Redesigning a minibinder against an mRNA interferase

The target is an mRNA interferase from the Terrabacteria group.

Target sequence: MRKGEIWLINLDPTIGAEIRKTRPAVIVNDDAIGILPLRVIVPFTDWKDRYSVAPWMVKVEPHAGNGLAKTSAADAFQIRSLSTERIINRLGTLSSYKLEEILNAIESVLGR

Starting binder: SEEEARFYARQAEFFRRMAIKYARSSPELQRDAEELAEIAQKAANGDTSEFPRALELYERLKRNQ

This is the structural model for those sequences.
């Protein structure tokens, strides 16, 4: 489970506006800090055109290497640390370019 | 839709807050921050057509702070 990999992850249970279900998510924590059974992830949802105006939403097209089935949004505002017990199976890996876009979206969420 | 309208209202509020934040950071950025504030106000009043420009201004302000 390495930075930039996309995994199928069970996000339930959740409360309120927390994104739910089992869905793709990208691992975004540095590999070196992964000494605990925790990972920091950004989940994917279906892309909607209105998301293009939110700096925390990153459009990701399906690609042979990334394992996504449809045009998706990485929602950096839904970033969370979670147990590796929630992580089911590997779907693929993001390009370096797309990973950088998502890291920049995280910076927008954090005010950097 | 109601969900879509809520989304755009939240975006307008986000850009309004960023305009205030960055106007206080640097006099050099005031023109961009003022334009961002105008777009946010138009969006709060129902005109969401300039959100792509708002995003461009936000990214420029963030980068140059």
């Amino acid at each position: 489970m390495r930075k930039g990999e996309i995994w199928l992850i069970n996000l339930d249970p959740t409360i309120g506006a927390e994104i739910r279900k089992t869905r793709p998510a990208v691992i975004v924590n540095d590999d070196a800090i992964g000494i605990l059974p925790l990972r920091v992830i950004v989940p994917f949802t279906d892309w909607k055109d209105r998301y293009s105006v939110a700096p925390w939403m990153v459009k990701v097209e399906p690609h042979a290497g990334n394992g996504l089935a449809k045009t998706s949004a990485a929602d950096a505002f839904q970033i969370r640390s979670l147990s590796t017990e929630r992580i089911i199976n590997r779907l693929g890996t993001l390009s370096s370019y797309k990973l950088e876009e998502i890291l920049n979206a995280i910076e927008s969420v954090l005010g950097r | 839709s109601e969900e879509e309208a809520r989304f755009y209202a939240r975006q307008a509020e986000f850009f309004r807050r960023m305009a205030i934040k960055y106007a206080r950071s640097s006099p050099e950025l005031q023109r961009d921050a003022e334009e961002l504030a105008e777009i946010a106000q138009k969006a709060a009043n129902g005109d969401t057509s300039e959100f792509p420009r708002a995003l461009e201004l936000y990214e420029r302000l963030k980068r140059n702070q």

All structures and binding outcomes here are predictions, with no measurements behind them.

The first variant puts tyrosine in place of the binder's Phe7, which rests against target Arg50 and Tyr51 from helix 1, and methionine in place of Lys62, which hydrogen-bonds to target Ser108 from helix 3. The predicted verdict is much weaker binding. No reliable pose emerges, and either the added hydroxyl or the lost hydrogen bond could be responsible.

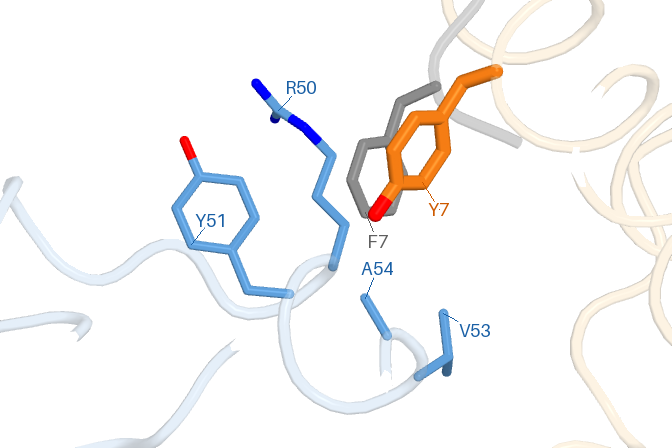
Tyrosine at binder position 7 near target Arg50 and Tyr51, with the old side chain gray, the new one orange and target residues blue. Dashes in these pictures mark polar contacts in a single prediction; the discussion ignores those that don't recur across predictions.

Next come methionine in place of Glu4 and tryptophan in place of Phe7, both of which touch target Arg50. Built into the baseline, the best design so far, they loosen predicted binding sharply. The model cannot place this binder with confidence; lost charge attraction and an oversized ring are both plausible causes.

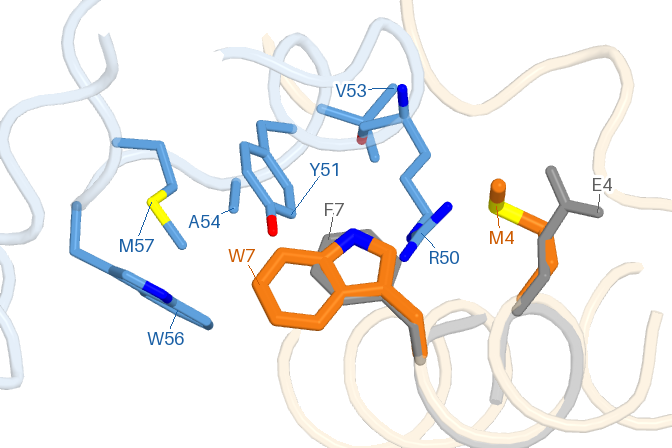
Methionine 4 and tryptophan 7 near target Arg50, Tyr51 and Trp56.

Alanine in place of Phe14 comes with methionine in place of Leu55. The phenylalanine covers target Pro55 and Trp56, and the leucine meets target Val53 and Pro55. This variant is likely far looser than the baseline. Its pose is uncertain, though removing a ring presumably leaves less nonpolar surface to bury.

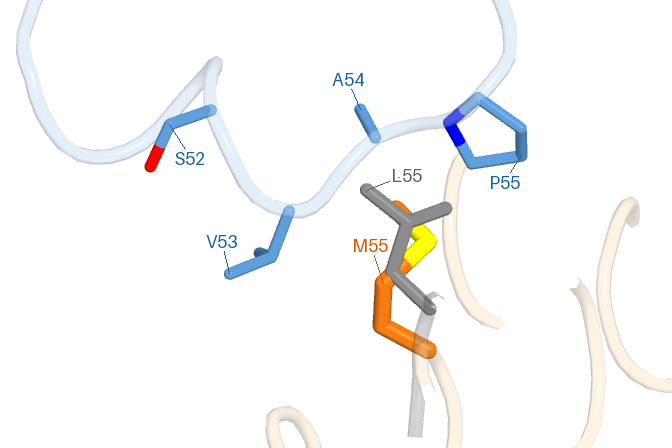
Methionine at binder position 55 near target Val53 and Pro55.

Leucine in place of Tyr8 alters another neighbor of target Arg50. The prediction puts it far below the baseline. There is no dependable pose, but leucine may be a poor substitute for a flat ring against arginine.

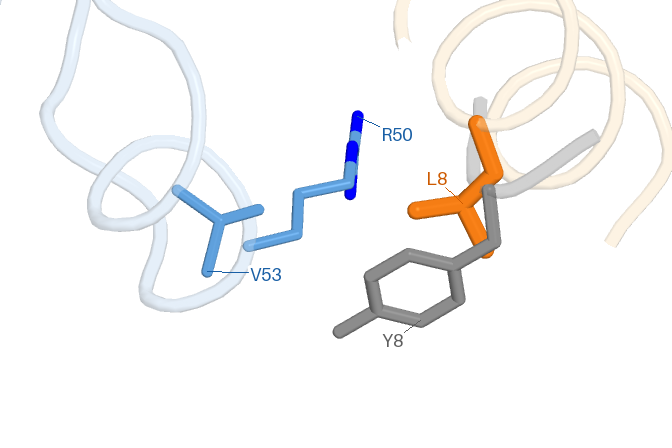
Leucine 8 near target Arg50 and Val53.

On helix 3, phenylalanine goes in place of Tyr58 and glycine in place of Lys62. Both originals hydrogen-bond to target Ser108, and the tyrosine also touches Pro55. Here, predicted binding gets much worse. No convincing complex forms in the model. Neither new side chain can hydrogen-bond, and glycine may also weaken the helix.

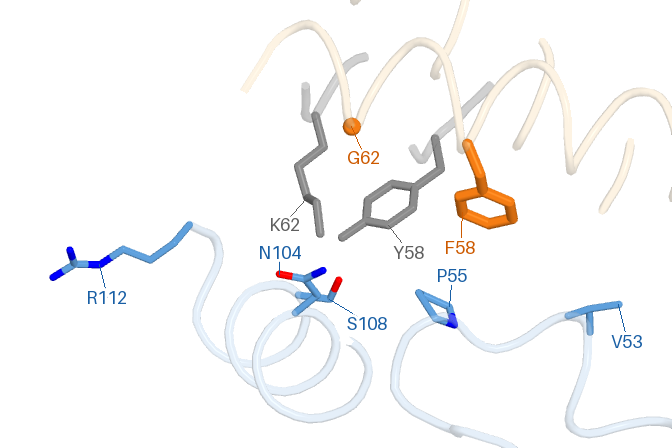
Phenylalanine 58 and glycine 62 near target Pro55 and Ser108.

Leucine in place of Phe7 changes only the ring beside target Arg50 and Tyr51. The computed verdict is a large loss. The binding geometry is unresolved, but hydrophobicity alone seems insufficient here.

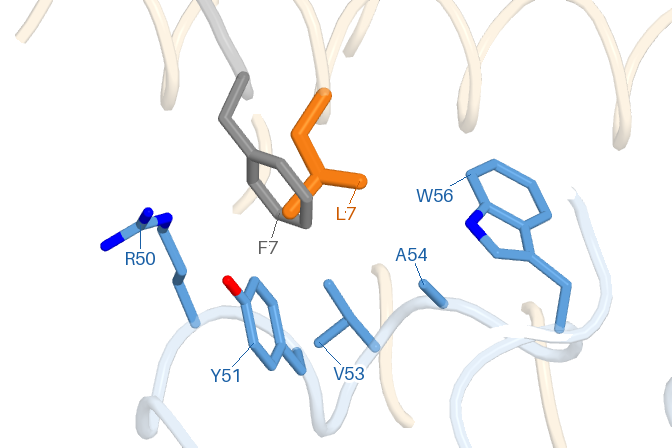
Leucine 7 near target Arg50, Tyr51 and Trp56.

Glutamine in place of Phe7 offers those same target residues an amide. It loosens predicted binding greatly. Again the pose is unreliable, and together with the leucine result this suggests that the ring's shape matters.

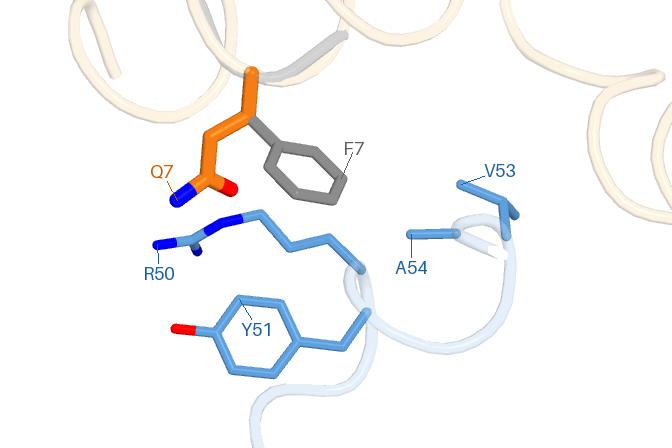
Glutamine 7 near target Arg50 and Tyr51.

Tyrosine in place of Gln11 is paired with leucine in place of Phe51. The glutamine hydrogen-bonds to the backbone of target Val53 and touches Ala54 and Trp56, while the phenylalanine leans on Val53. The pair is expected to bind far more loosely. Crowding by tyrosine is conceivable, but without a trustworthy pose neither change can be singled out.

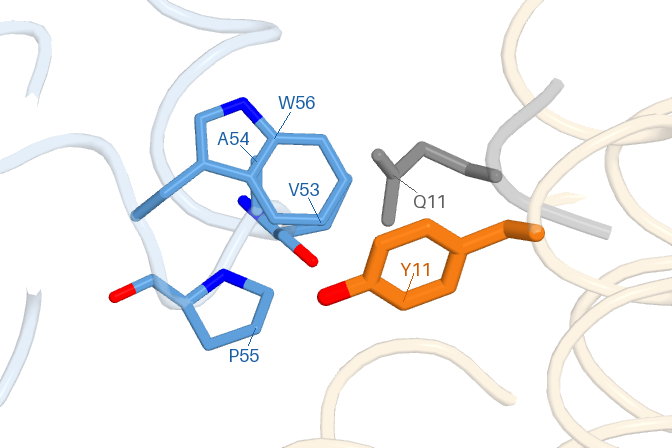
Tyrosine 11 near target Val53, Ala54 and Trp56.

Histidine in place of Phe51 puts a polar ring at that contact with target Val53. The prediction places it above the baseline, so it is carried forward. His51 hydrogen-bonds to target Ser52 and the pose shifts. Binder Glu4 gains a salt bridge to Arg50 and Phe7 reaches target Ala54 and Trp56, while some contacts go, including the bond from Lys62 to target Ser108. A polar ring apparently suits this edge of the site.

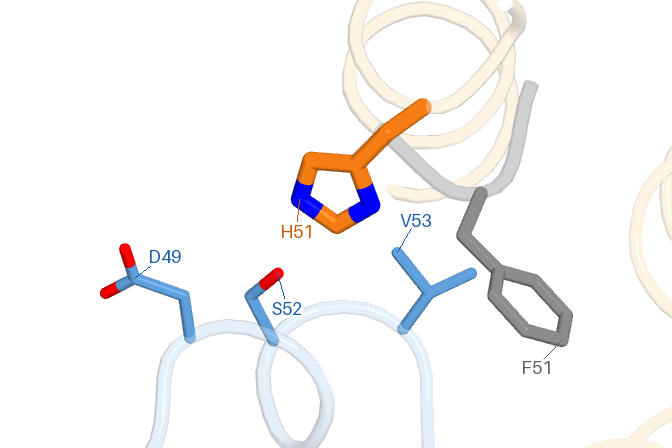
Histidine at binder position 51 near target Asp49, Ser52 and Val53.

Glutamate in place of Leu55 comes with tryptophan in place of Tyr58. In the shifted pose, the leucine touches target Val53, and the tyrosine Ser52, Val53 and Pro55. With these, predicted binding gets better, and both stay. Glu55 hydrogen-bonds to target Ser52, and Trp58 lies over Val53 and Pro55. Either the polar partner for serine or the broader nonpolar cover could account for the gain.

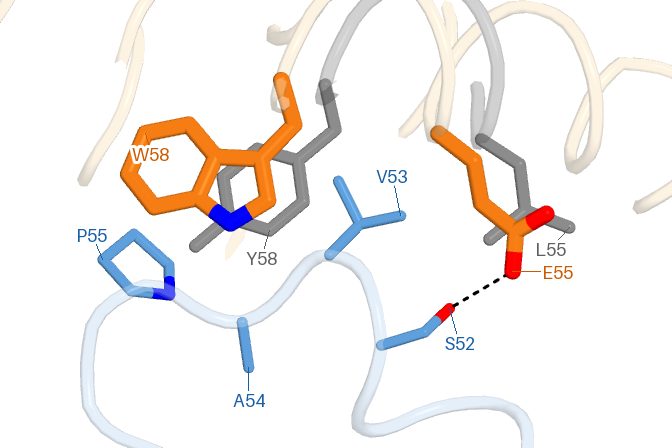
Glutamate 55 and tryptophan 58 near target Ser52, Val53 and Pro55.

Alanine in place of Arg6 and aspartate in place of Asn45, on helix 2, alter residues with no consistent target contact. The predicted verdict is about even, and the baseline stands. The new residues also stay clear of the target. Binder His51 picks up a hydrogen bond to the backbone of target Asp49 and Glu55 touches Val53, without evident benefit.

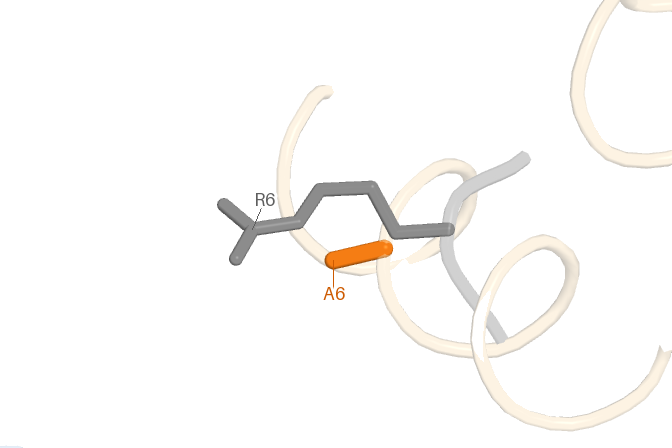
Alanine at binder position 6, with no target residue close enough to draw.

Arginine in place of Glu4 reverses the charge of the residue salt-bridged to target Arg50. It weakens predicted binding severely. No credible pose results, and repulsion between the arginines is a reasonable guess.

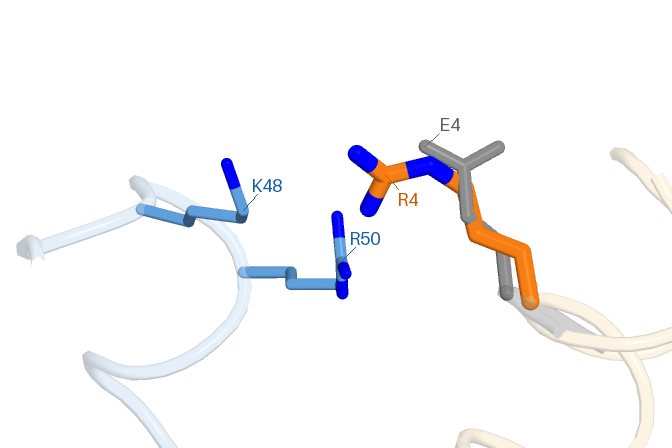
Arginine 4 near target Lys48 and Arg50.

Alanine in place of Arg6 returns, now with glutamine in place of Arg10, which touches target Trp56. This binder is likely tighter and becomes the baseline. Gln10 still touches Trp56, and His51 again bonds to the backbone of target Asp49, but binder Gln11 and Lys21 lose hydrogen bonds to the backbones of target Val53 and Arg112. These contacts do not readily explain the gain, though shedding positive charge may help near the target's arginines.

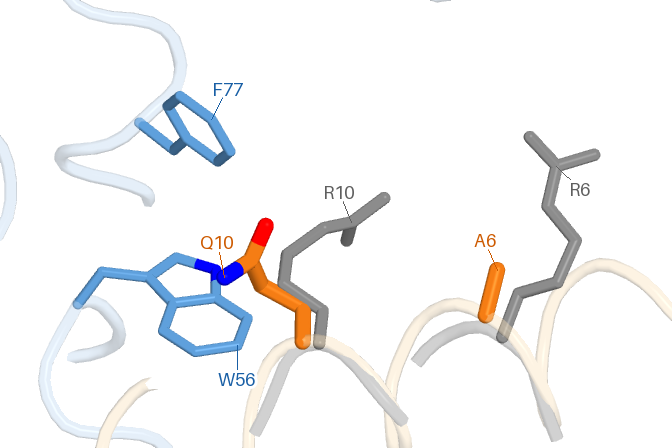
Alanine 6 and glutamine 10 with target Trp56 and Phe77.

Methionine now goes in place of both Gln11, which touches target Val53 and Trp56, and Phe14, which touches Pro55, Trp56 and Ser108. The modelled result is above the baseline, and both are kept. The methionines retain those contacts, Met11 adds target Ala54, and binder Met18 meets Pro55. Flexible nonpolar chains may fit this patch more closely, although their separate contributions are unknown.

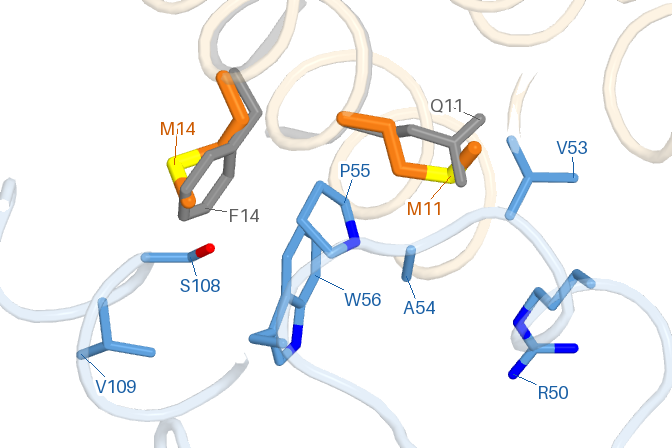
Methionines 11 and 14 near target Val53, Ala54, Pro55 and Trp56.

The next variant has leucine in place of both Phe7 and Trp58. The phenylalanine now touches target Arg50, Tyr51, Ala54, Trp56 and Met57, and the tryptophan Val53 and Pro55. Predicted binding gets much worse, with no well-defined pose. The earlier result for leucine at position 7 suggests that this change alone could suffice.

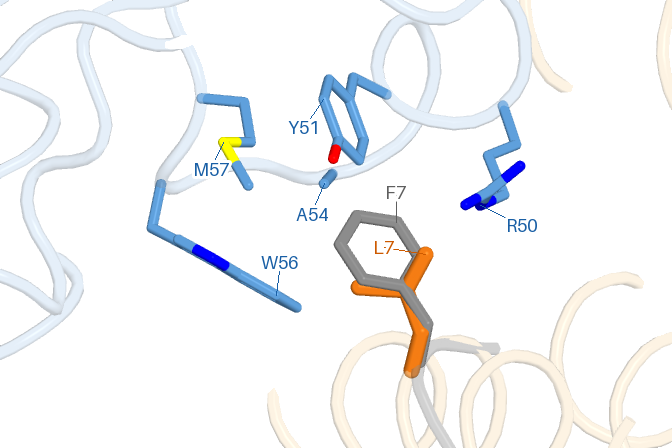
Leucine 7 near target Arg50, Tyr51, Trp56 and Met57.

Arginine in place of Met18 is combined with aspartate in place of Lys21. The methionine touches target Pro55, and the lysine once more hydrogen-bonds to the backbone of Arg112. The computed verdict is weaker binding. Arg18 bonds to target Ser108 and Asp21 makes no lasting contact, so the new bond apparently fails to repay what is lost.

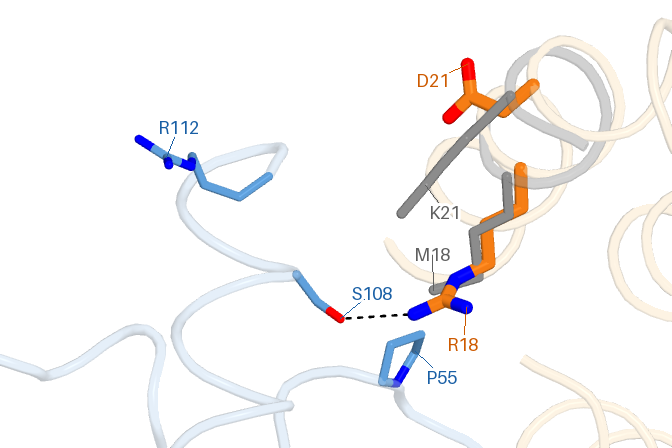
Arginine 18 and aspartate 21 near target Pro55, Ser108 and Arg112.

Leucine in place of the binder's Ala54 comes with aspartate in place of Glu55. Both originals touch target Val53, and the glutamate hydrogen-bonds to Ser52. The changes loosen predicted binding greatly. Both new residues still touch Val53 and Asp55 keeps the serine bond, yet binder His51 loses its bonds to target Asp49 and Ser52. Extra bulk or the shorter acid may be displacing it.

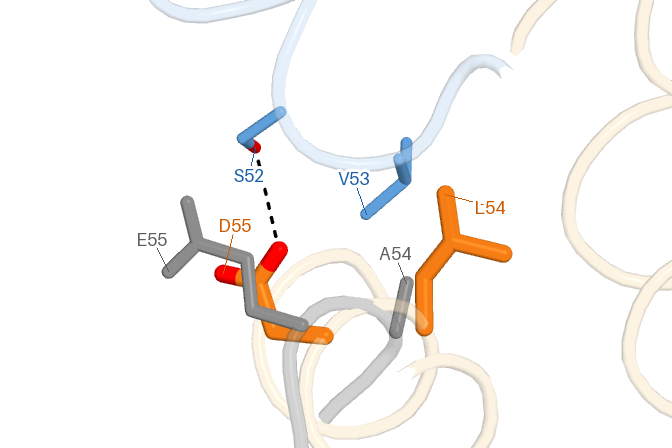
Binder leucine 54 and aspartate 55 near target Ser52 and Val53.

Leucine in place of Gln10, beside target Trp56, is paired with alanine in place of Trp58, over Val53 and Pro55. This variant is likely looser than the baseline. Leu10 touches target Trp56 and also Phe77, but Ala58 reaches only Val53. Reduced cover over Pro55 may outweigh the added contact.

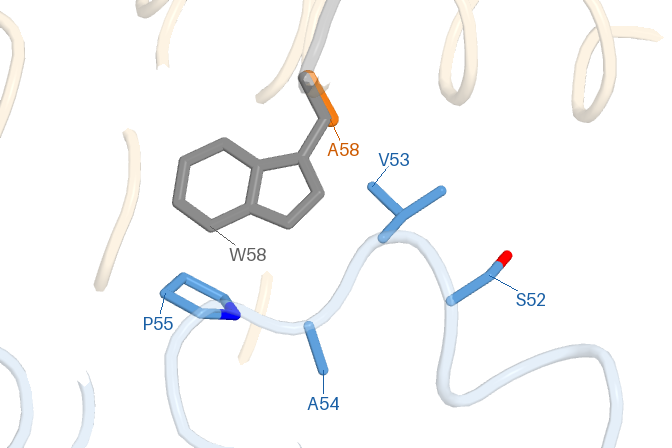
Alanine 58 near target Val53 and Pro55.

Alanine in place of Gln10 accompanies asparagine in place of Met14. Both originals touch target Trp56, and the methionine also meets Pro55 and Ser108. The prediction falls below the baseline. Ala10 still touches Trp56, while Asn14 trades methionine's contacts for a hydrogen bond to the backbone of target Ser108, probably a poor exchange on a nonpolar surface.

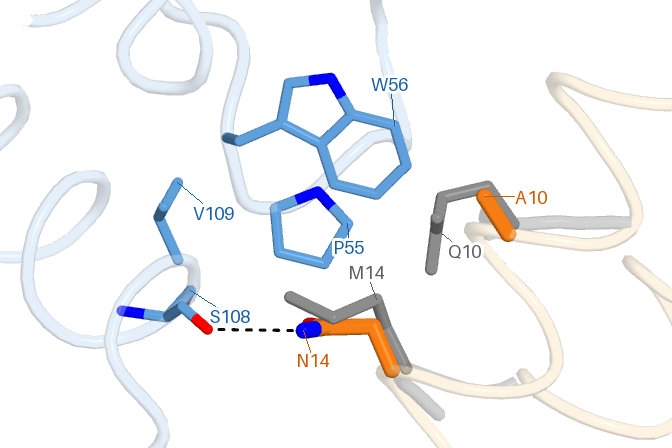
Alanine 10 and asparagine 14 near target Pro55, Trp56 and Ser108.

The best design overall carries Ala6, Gln10, Met11, Met14, His51, Glu55 and Trp58. It has a confidently modelled interface and is predicted to bind far better than the start.

Final binder: SEEEAAFYAQMAEMFRRMAIKYARSSPELQRDAEELAEIAQKAANGDTSEHPRAEELWERLKRNQ

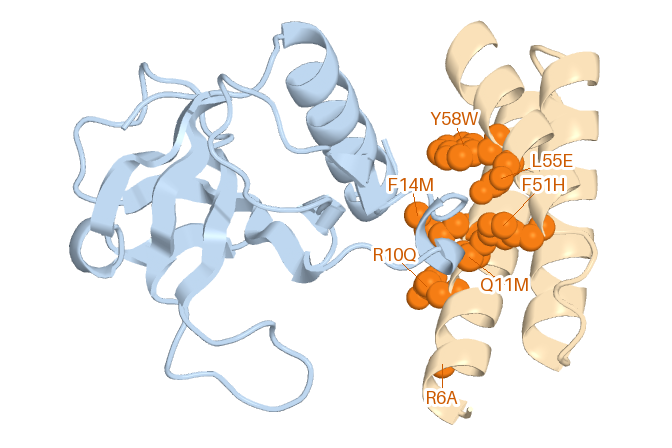
The final complex, with the target pale blue, the binder pale orange and side chains that differ from the start as orange spheres.

The predictions favor nonpolar cover over target Val53, Ala54, Pro55 and Trp56, supplied by binder Phe7, Met11, Met14, Phe15, Met18 and Trp58. Near target Arg50, they favor an acid at binder position 4 and aromatic rings at 7 and 8, specifically phenylalanine at 7. At target Asp49 and Ser52, they favor hydrogen bonding from binder His51, with Glu55 alongside and a small residue at 54.

The predictions argue against arginine at binder position 4, leucine or glutamine at 7, and leucine at 8. Less certainly, since these changes come in pairs, they discourage shrinking Trp58, disturbing the binder's Ala54 and Glu55, or giving up nonpolar contact at 14 or 18 for a hydrogen bond to target Ser108.